# Nanobody replacements at the helix and strand face of YcnE

The binder covers a surface of the putative monooxygenase YcnE where a helical stretch, carrying lysines, serines and hydrophobic side chains, lies beside strands bearing leucine and isoleucine. The binder is a nanobody, and it reaches this surface with its three variable loops, CDR1, CDR2 and CDR3.

Target sequence: MVTLIARLPIVEGRMDEALAAFKALMPEVAKEEGTVLYSLNVEKGNPNTLVVVEQYRDKESLKFHSSTPYLKEFFEKSASFTSGKTEIVIMEEISGV

Starting binder sequence: QLQLQESGPGLVKPSETLSLTCTVSGGSITLQGFFWGWIRQPPGKGLEWIGDIFSRSLTDYNPSLENRVTISVDTSKNQFSLKLSSVTAADTAVYYCARISYLEPGSLTADVRGQGTLVTVSS

Modelled complex:
């Protein structure tokens, strides 16, 4: 499994715009066969940072997710509500339940 | 408009390293949701996937080439690169850089692809 954490710094005052973009995105991601987890979170103590915890069955599943038109659209919209660079940490799962 | 342009030596000696650079214009390579990669076409043959890189750190390479291939990103120059070591005449091909699409399994397509550059391996 490929595990990914994405941290999106949100422009102060634009959280509602960010959440609306995710609301449009997440039903499409839910249809992806190879996407095991796609969890949207707010980091406690950091209210303008959204954190997505993601798990993909394999690299091919991540490649599919990254190629979809709805993710490309989300990324284009994100320029209006992100205040800086999205930070991505990629991990290989050692053990999970 | 996003555009990709290959650059590098067109002639490489056998056993040496083939080194190519892709310059991205009209967009930013720091867009971390995409796979950036290299494809080649040997004379008279079909397209062959060489490999890709995601988020400057996750690489994936063609198993037949993986011991000889390195793909890397230089965000300060908006570029990514290919190094292919220990080349032979079999590595003569037109080399393309691309933002690769994986929507269709078994298909080798790109959102955008460079015009290609011929690299000849010759003594």
């Amino acid at each position: 499994m490929v595990t990914l954490i994405a941290r999106l710094p949100i422009v102060e005052g634009r959280m509602d715009e960010a959440l609306a973009a995710f609301k449009a995105l997440m039903p499409e991601v839910a249809k992806e066969e190879g996407t095991v987890l796609y969890s949207l979170n707010v980091e406690k103590g950091n209210p303008n940072t959204l954190v997505v915890v993601e798990q993909y069955r394999d690299k091919e599943s991540l490649k599919f997710h990254s190629s979809t038109p709805y993710l490309k659209e989300f990324f284009e919209k994100s320029a209006s509500f992100t205040s800086g660079k999205t930070e991505i940490v990629i991990m290989e799962e050692i053990s999970g339940v | 408009q996003l555009q990709l342009q290959e650059s590098g030596p067109g002639l490489v000696k056998p056993s040496e390293t083939l080194s190519l650079t892709c310059t991205v214009s009209g967009g930013s390579i720091t867009l971390q949701g995409f796979f950036w990669g290299w494809i080649r076409q040997p004379p008279g043959k079909g397209l062959e996937w060489i490999g890709d890189i995601f988020s400057r750190s996750l690489t994936d390479y063609n198993p037949s080439l993986e011991n000889r291939v390195t793909i890397s990103v230089d965000t300060s120059k908006n570029q990514f690169s290919l190094k292919l070591s220990s080349v032979t005449a079999a590595d003569t091909a037109v080399y393309y850089c691309a933002r690769i699409s994986y929507l269709e399994p078994g298909s080798l397509t790109a959102d955008v692809r460079g015009q290609g550059t011929l690299v000849t391996v010759s003594s």

All structures and binding changes described here are computed, with no laboratory measurement. Numbering is sequential along each chain and follows no antibody scheme. Each mutant is made from the incumbent, the best binder so far.

## CDR1 and CDR2

The first mutant combines L to T at position 31 with D to Q at position 60, and its predicted affinity is severely compromised. Binder L31 has no stable contact, whereas D60 forms salt bridges with target K59 and K63, despite the like charge of target E60 nearby. The mutant cannot be placed reliably on the target. Loss of the negative charge is a plausible cause, though the replacements are not separated.

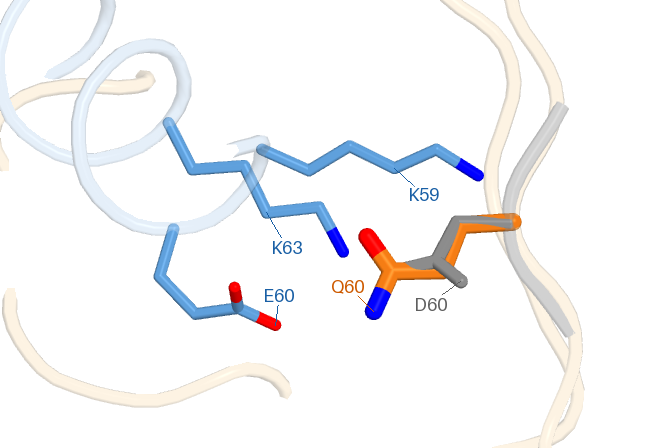
D to Q at position 60, overlaid on the earlier pose, with the old side chain gray, the new one orange and target K59, E60 and K63 blue. These views use one predicted model apiece and draw its polar contacts as dashes; the text follows the consensus of the predictions, so the two can differ.

L to M at position 31 and L to W at position 58 make the modelled binder far less sticky toward the target. Binder L58 rests against target I90 in the incumbent, while the mutant has no dependable binding geometry. Tryptophan may be too bulky here, but position 31 could also contribute.

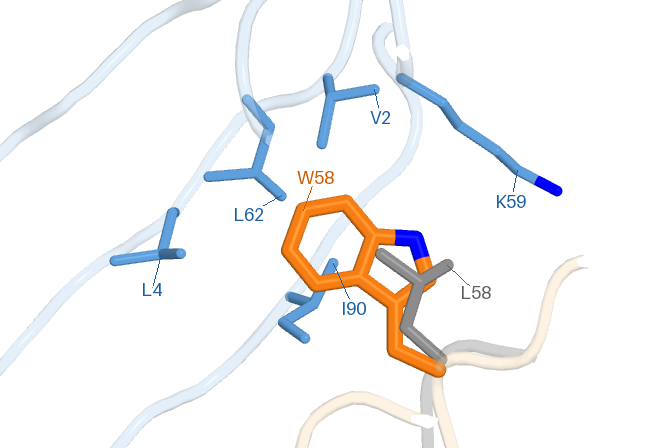
L to W at position 58, overlaid on the earlier pose near target K59, L62 and I90.

With G to F at position 33, predicted binding is stronger than in the incumbent. The CDR1 glycine only grazes target S66, whereas phenylalanine packs against target L71, F75 and I88, spanning helix and strand. Covering this hydrophobic patch appears to outweigh two lost contacts, binder F34 with target F75 and binder F54 with target L4. F33 is carried forward.

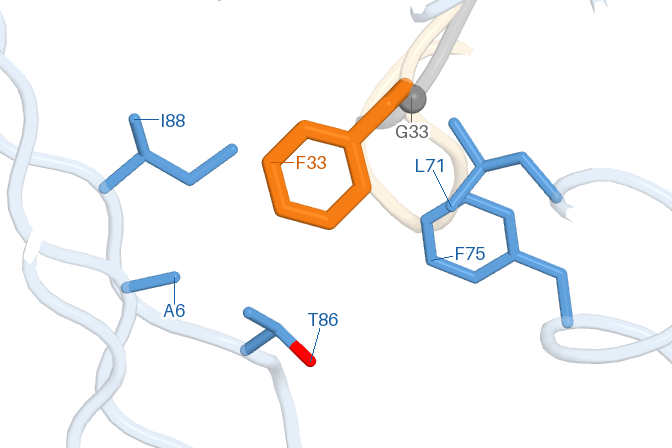
G to F at position 33, with target L71, F75 and I88.

For D to Q at position 52, predicted affinity falls sharply. Binder D52 in CDR2 forms a salt bridge with target K63, and with glutamine no convincing complex emerges. An amide can form hydrogen bonds but cannot balance the charge of lysine, so this single replacement suggests that the ion pair is important.

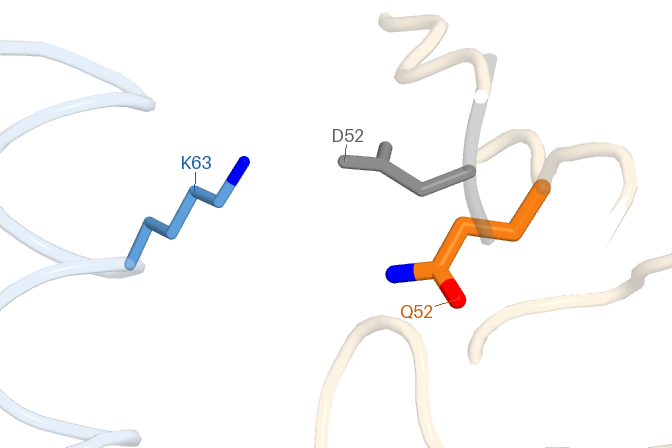
D to Q at position 52, beside target K63.

## The three loops around target K63

S to R at position 55 with Y to L at position 102 is expected to leave the binder much less sticky. Binder S55 lies against target I90, while Y102 in CDR3 packs against target K63 and makes a backbone hydrogen bond to target S67. The mutant's placement is uncertain, and this comparison cannot assign the loss to either replacement.

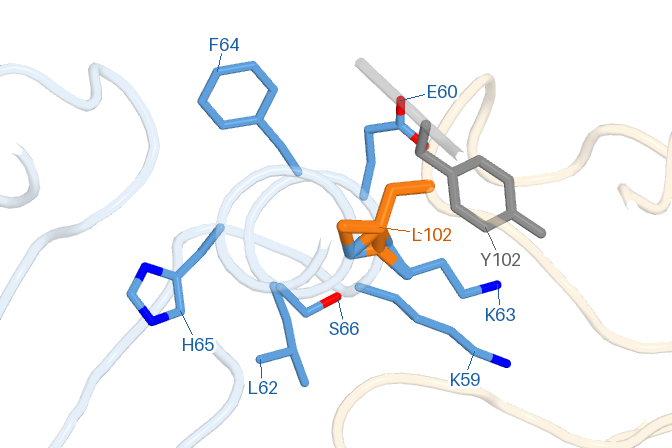
Y to L at position 102, with target E60, K63 and F64 among the surrounding residues.

In the mutant with D to P at position 52, F to Y at position 54 and T to S at position 59, computed binding is far weaker than in the incumbent. Beforehand, binder D52 pairs with target K63, F54 contacts target L62 and I90, and T59 makes a backbone hydrogen bond to target K59. No reliable arrangement remains. Losing the D52 charge may again suffice, although proline also restricts the backbone and tyrosine brings a hydroxyl to a hydrophobic site.

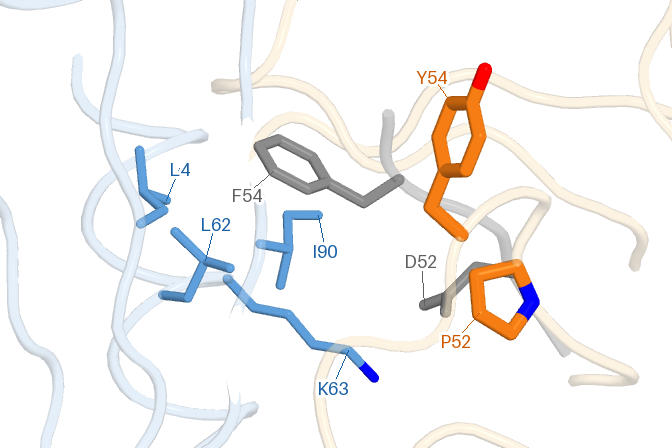
F to Y at position 54 and D to P at position 52, overlaid on the earlier pose with target L4, L62, K63 and I90.

Combining F to V at position 33, D to W at position 60 and Y to A at position 102 greatly reduces predicted affinity. Valine offers less surface to target L71, F75 and I88, while the other replacements remove a charge and a ring that both meet target K63. Any of these could matter, and the new contacts cannot be established.

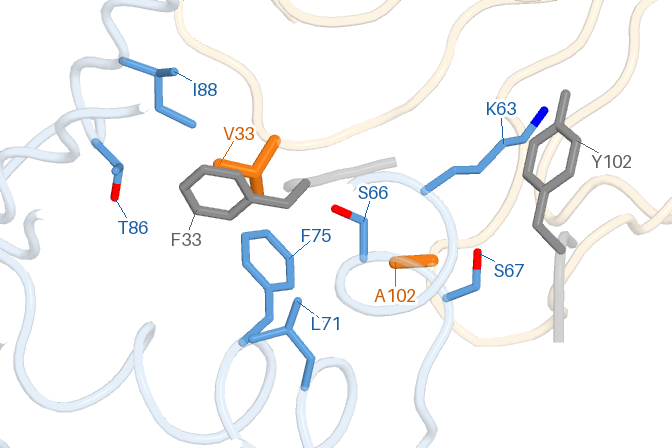
F to V at position 33 and Y to A at position 102, with target K63, S67, L71, F75 and I88.

Y to L at position 102 alone renders the binder far less sticky in the prediction. Tyrosine's contacts with target K63 and S67 give way to a poorly defined complex. The ring may help seat CDR3 as the loop now stands, and its replacement could by itself account for the earlier loss alongside binder R55.

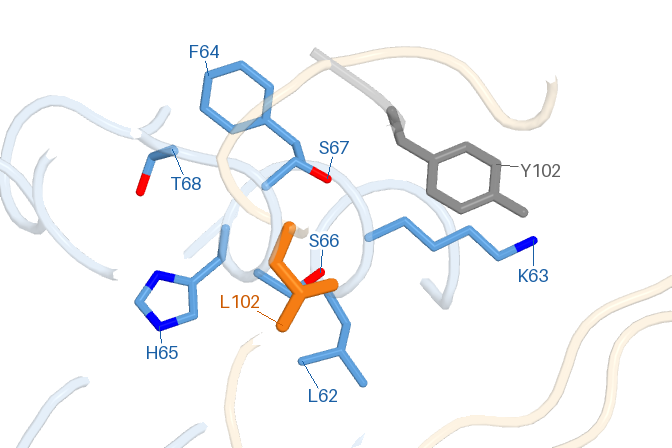
Y to L at position 102, overlaid on the earlier pose near target K63, F64 and S67.

With F to G at position 33 and D to S at position 60, the modelled association is much weaker than the incumbent's. The binder gives up both the ring on target L71, F75 and I88 and an acid paired with target K63, and it finds no trustworthy orientation. Because the starting design has a defined interface with G33, the loss of D60 probably contributes.

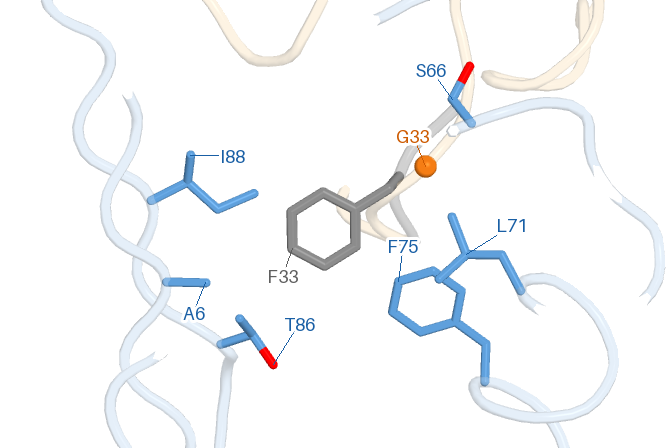
F to G at position 33, overlaid on the earlier pose near target L71, F75 and I88.

For L to F at position 31, D to Y at position 60 and Y to I at position 102, expected affinity is heavily compromised. In the incumbent, binder L31 now contacts target K85, and D60 and Y102 both engage target K63. The mutant's geometry is unresolved, so disruption around that lysine is only a possible explanation.

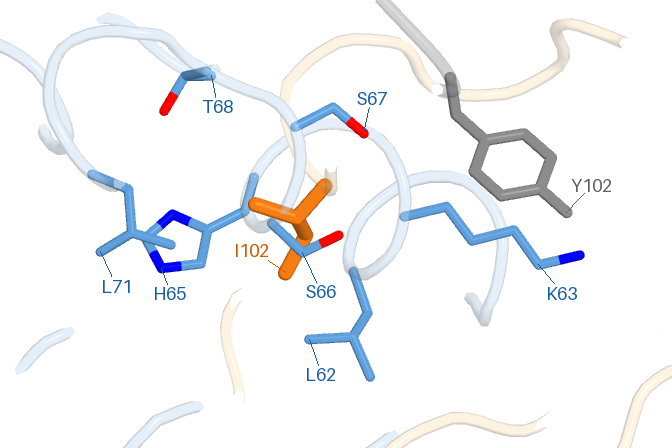
Y to I at position 102, overlaid on the earlier pose near target K63, S66 and S67.

## CDR2 beside target I90 and K59

F to I at position 54, L to E at position 58 and T to W at position 59 together lower the binder's predicted stickiness. Where binder F54 packs against target L62 and I90, isoleucine merely brushes I90. Binder E58 lacks leucine's contact with I90, and binder F35 loses target L62. The backbone hydrogen bond to target K59 survives with binder W59, as such bonds need no particular side chain. Reduced hydrophobic packing is the likely cost.

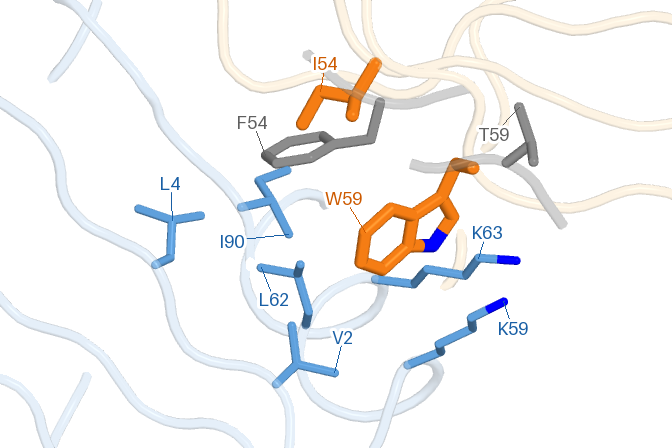
F to I at position 54 and T to W at position 59, with target K59, L62 and I90.

With D to N at position 60, S to T at position 101 and L to V at position 103, computed binding is far weaker than in the incumbent. Binder N60 only skims target K59 and K63, and its salt bridge is gone. V103 keeps no regular contact, whereas L103 lies against target S67, T68 and P69. These losses apparently outweigh closer packing of binder T101 on target S67 and the return of binder F54 to target L4.

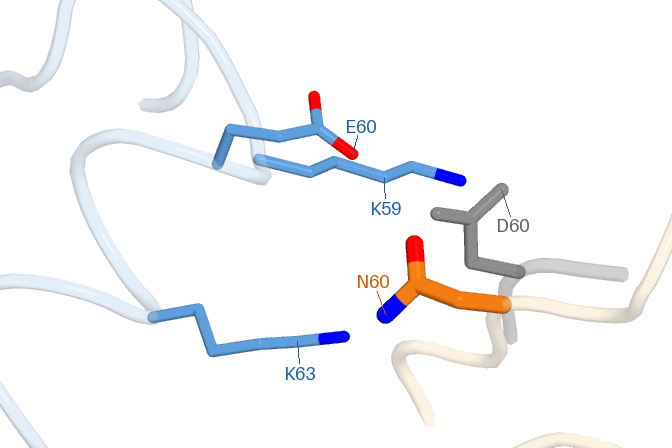
D to N at position 60, with target K59, E60 and K63.

## CDR3 beside target S67

For S to L at position 101, predicted affinity is essentially unaltered. Leucine packs against target S67, which serine scarcely reaches. Binder S55 gains contact with target I88 while binder L103 loses target T68, so the changes may offset one another. The incumbent stays.

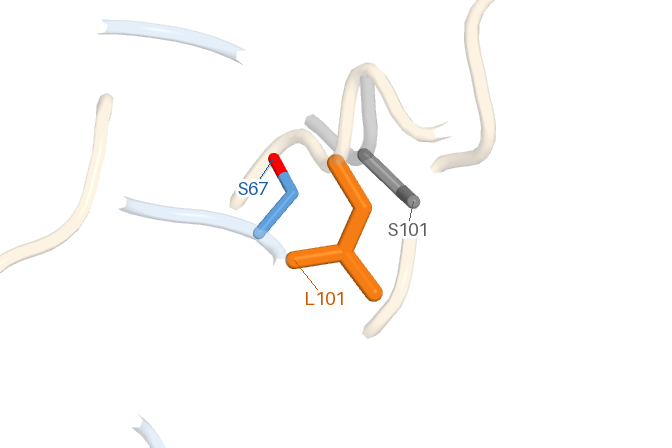
S to L at position 101, beside target S67.

S to L at position 101 together with Y to L at position 102 makes the modelled binder stickier. L101 again rests on target S67. L102 keeps tyrosine's contact with target K63 and the backbone hydrogen bond to S67, and adds target E60 and F64. Binder D60 loses its packing on K63, and binder L103 its packing on target T68.

Alone, the first replacement is neutral and the second strongly unfavorable, so their effects do not simply add. One interpretation is that L101 positions the loop so that L102 can reach the hydrophobic ring of target F64. Both leucines are carried forward.

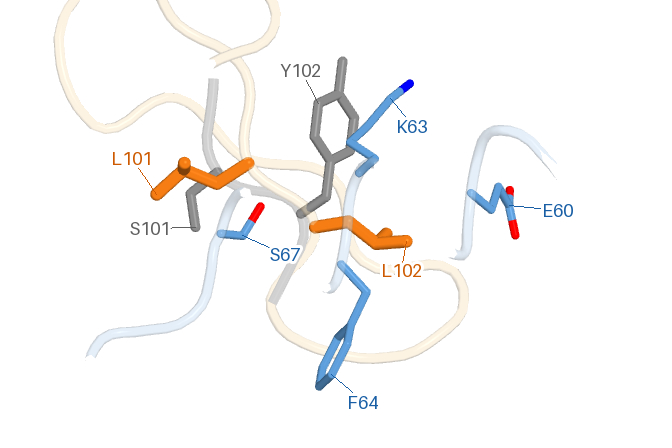
Y to L at position 102 and S to L at position 101, with target E60, K63, F64 and S67.

## Around target S66 and the neighboring strands

In the mutant with F to Q at position 33, F to L at position 35 and L to D at position 58, predicted binding is far weaker than in the incumbent. Binder F33 by now contacts target L62, H65, S66, L71, F75 and I88, while F35 covers target L62, K63 and S66, and L58 meets target K59. The mutant cannot be positioned with confidence. Removing two rings and adding polarity plausibly undermines the hydrophobic center of the interface.

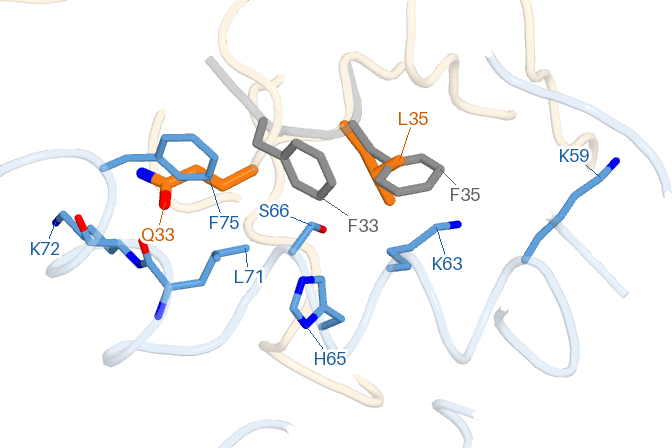
F to Q at position 33 and F to L at position 35, overlaid on the earlier pose near target K63, S66, L71 and F75.

With F to Y at position 34, S to R at position 55 and E to R at position 104, predicted affinity improves. Binder R55 extends serine's contact with target I90 to I88, perhaps through the aliphatic part of its long side chain. Y34 lightly touches target K72 as well as S66, and R104 grazes target F64 where glutamate has no stable partner. Binder F54 also regains target L4. No replacement can be credited individually, and all three are kept.

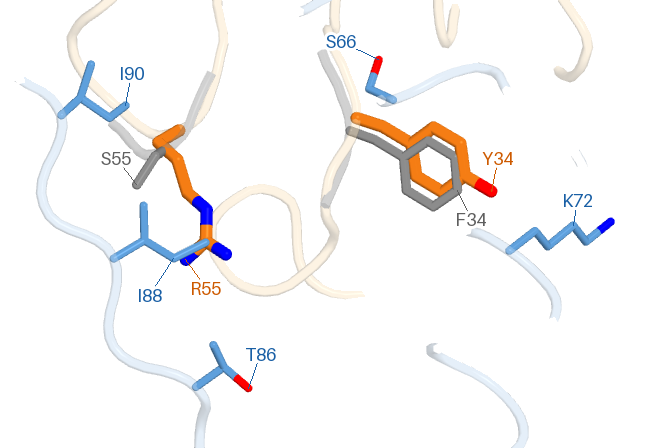
S to R at position 55 and F to Y at position 34, with target S66, K72, I88 and I90.

## The whole interface

This last mutant is the best design overall. It carries F33, Y34, R55, L101, L102 and R104, has a confidently modelled interface, and is predicted to bind far better than the starting design.

Final binder sequence: QLQLQESGPGLVKPSETLSLTCTVSGGSITLQFYFWGWIRQPPGKGLEWIGDIFRRSLTDYNPSLENRVTISVDTSKNQFSLKLSSVTAADTAVYYCARILLLRPGSLTADVRGQGTLVTVSS

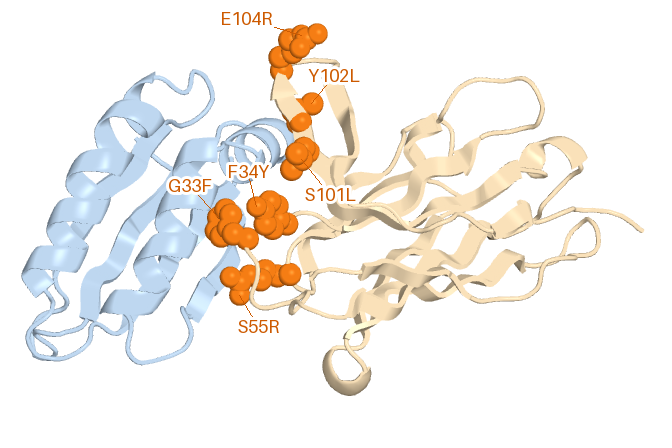
The final complex, with the target pale blue, the binder pale orange and side chains that differ from the start as orange spheres.

The predictions favor a binder that covers the hydrophobic surface between helices and strands while pairing acids with target K63. Phenylalanine at binder position 33 is the clearest single gain, reaching target L71, F75 and I88. Binder F35, F54 and L58 extend the packing over target L62 and I90, and arginine is accommodated at position 55, although the evidence for these comes from combined replacements.

Along the helix, the favored binder keeps aspartate at positions 52 and 60, with direct support for D52 and indirect support for D60. It also keeps backbone hydrogen bonds from positions 59 and 102 to target K59 and S67, and carries leucines at 101 and 102 as a pair. The predictions argue against neutralizing either aspartate, making the hydrophobic contacts smaller or more polar, and introducing L102 without L101.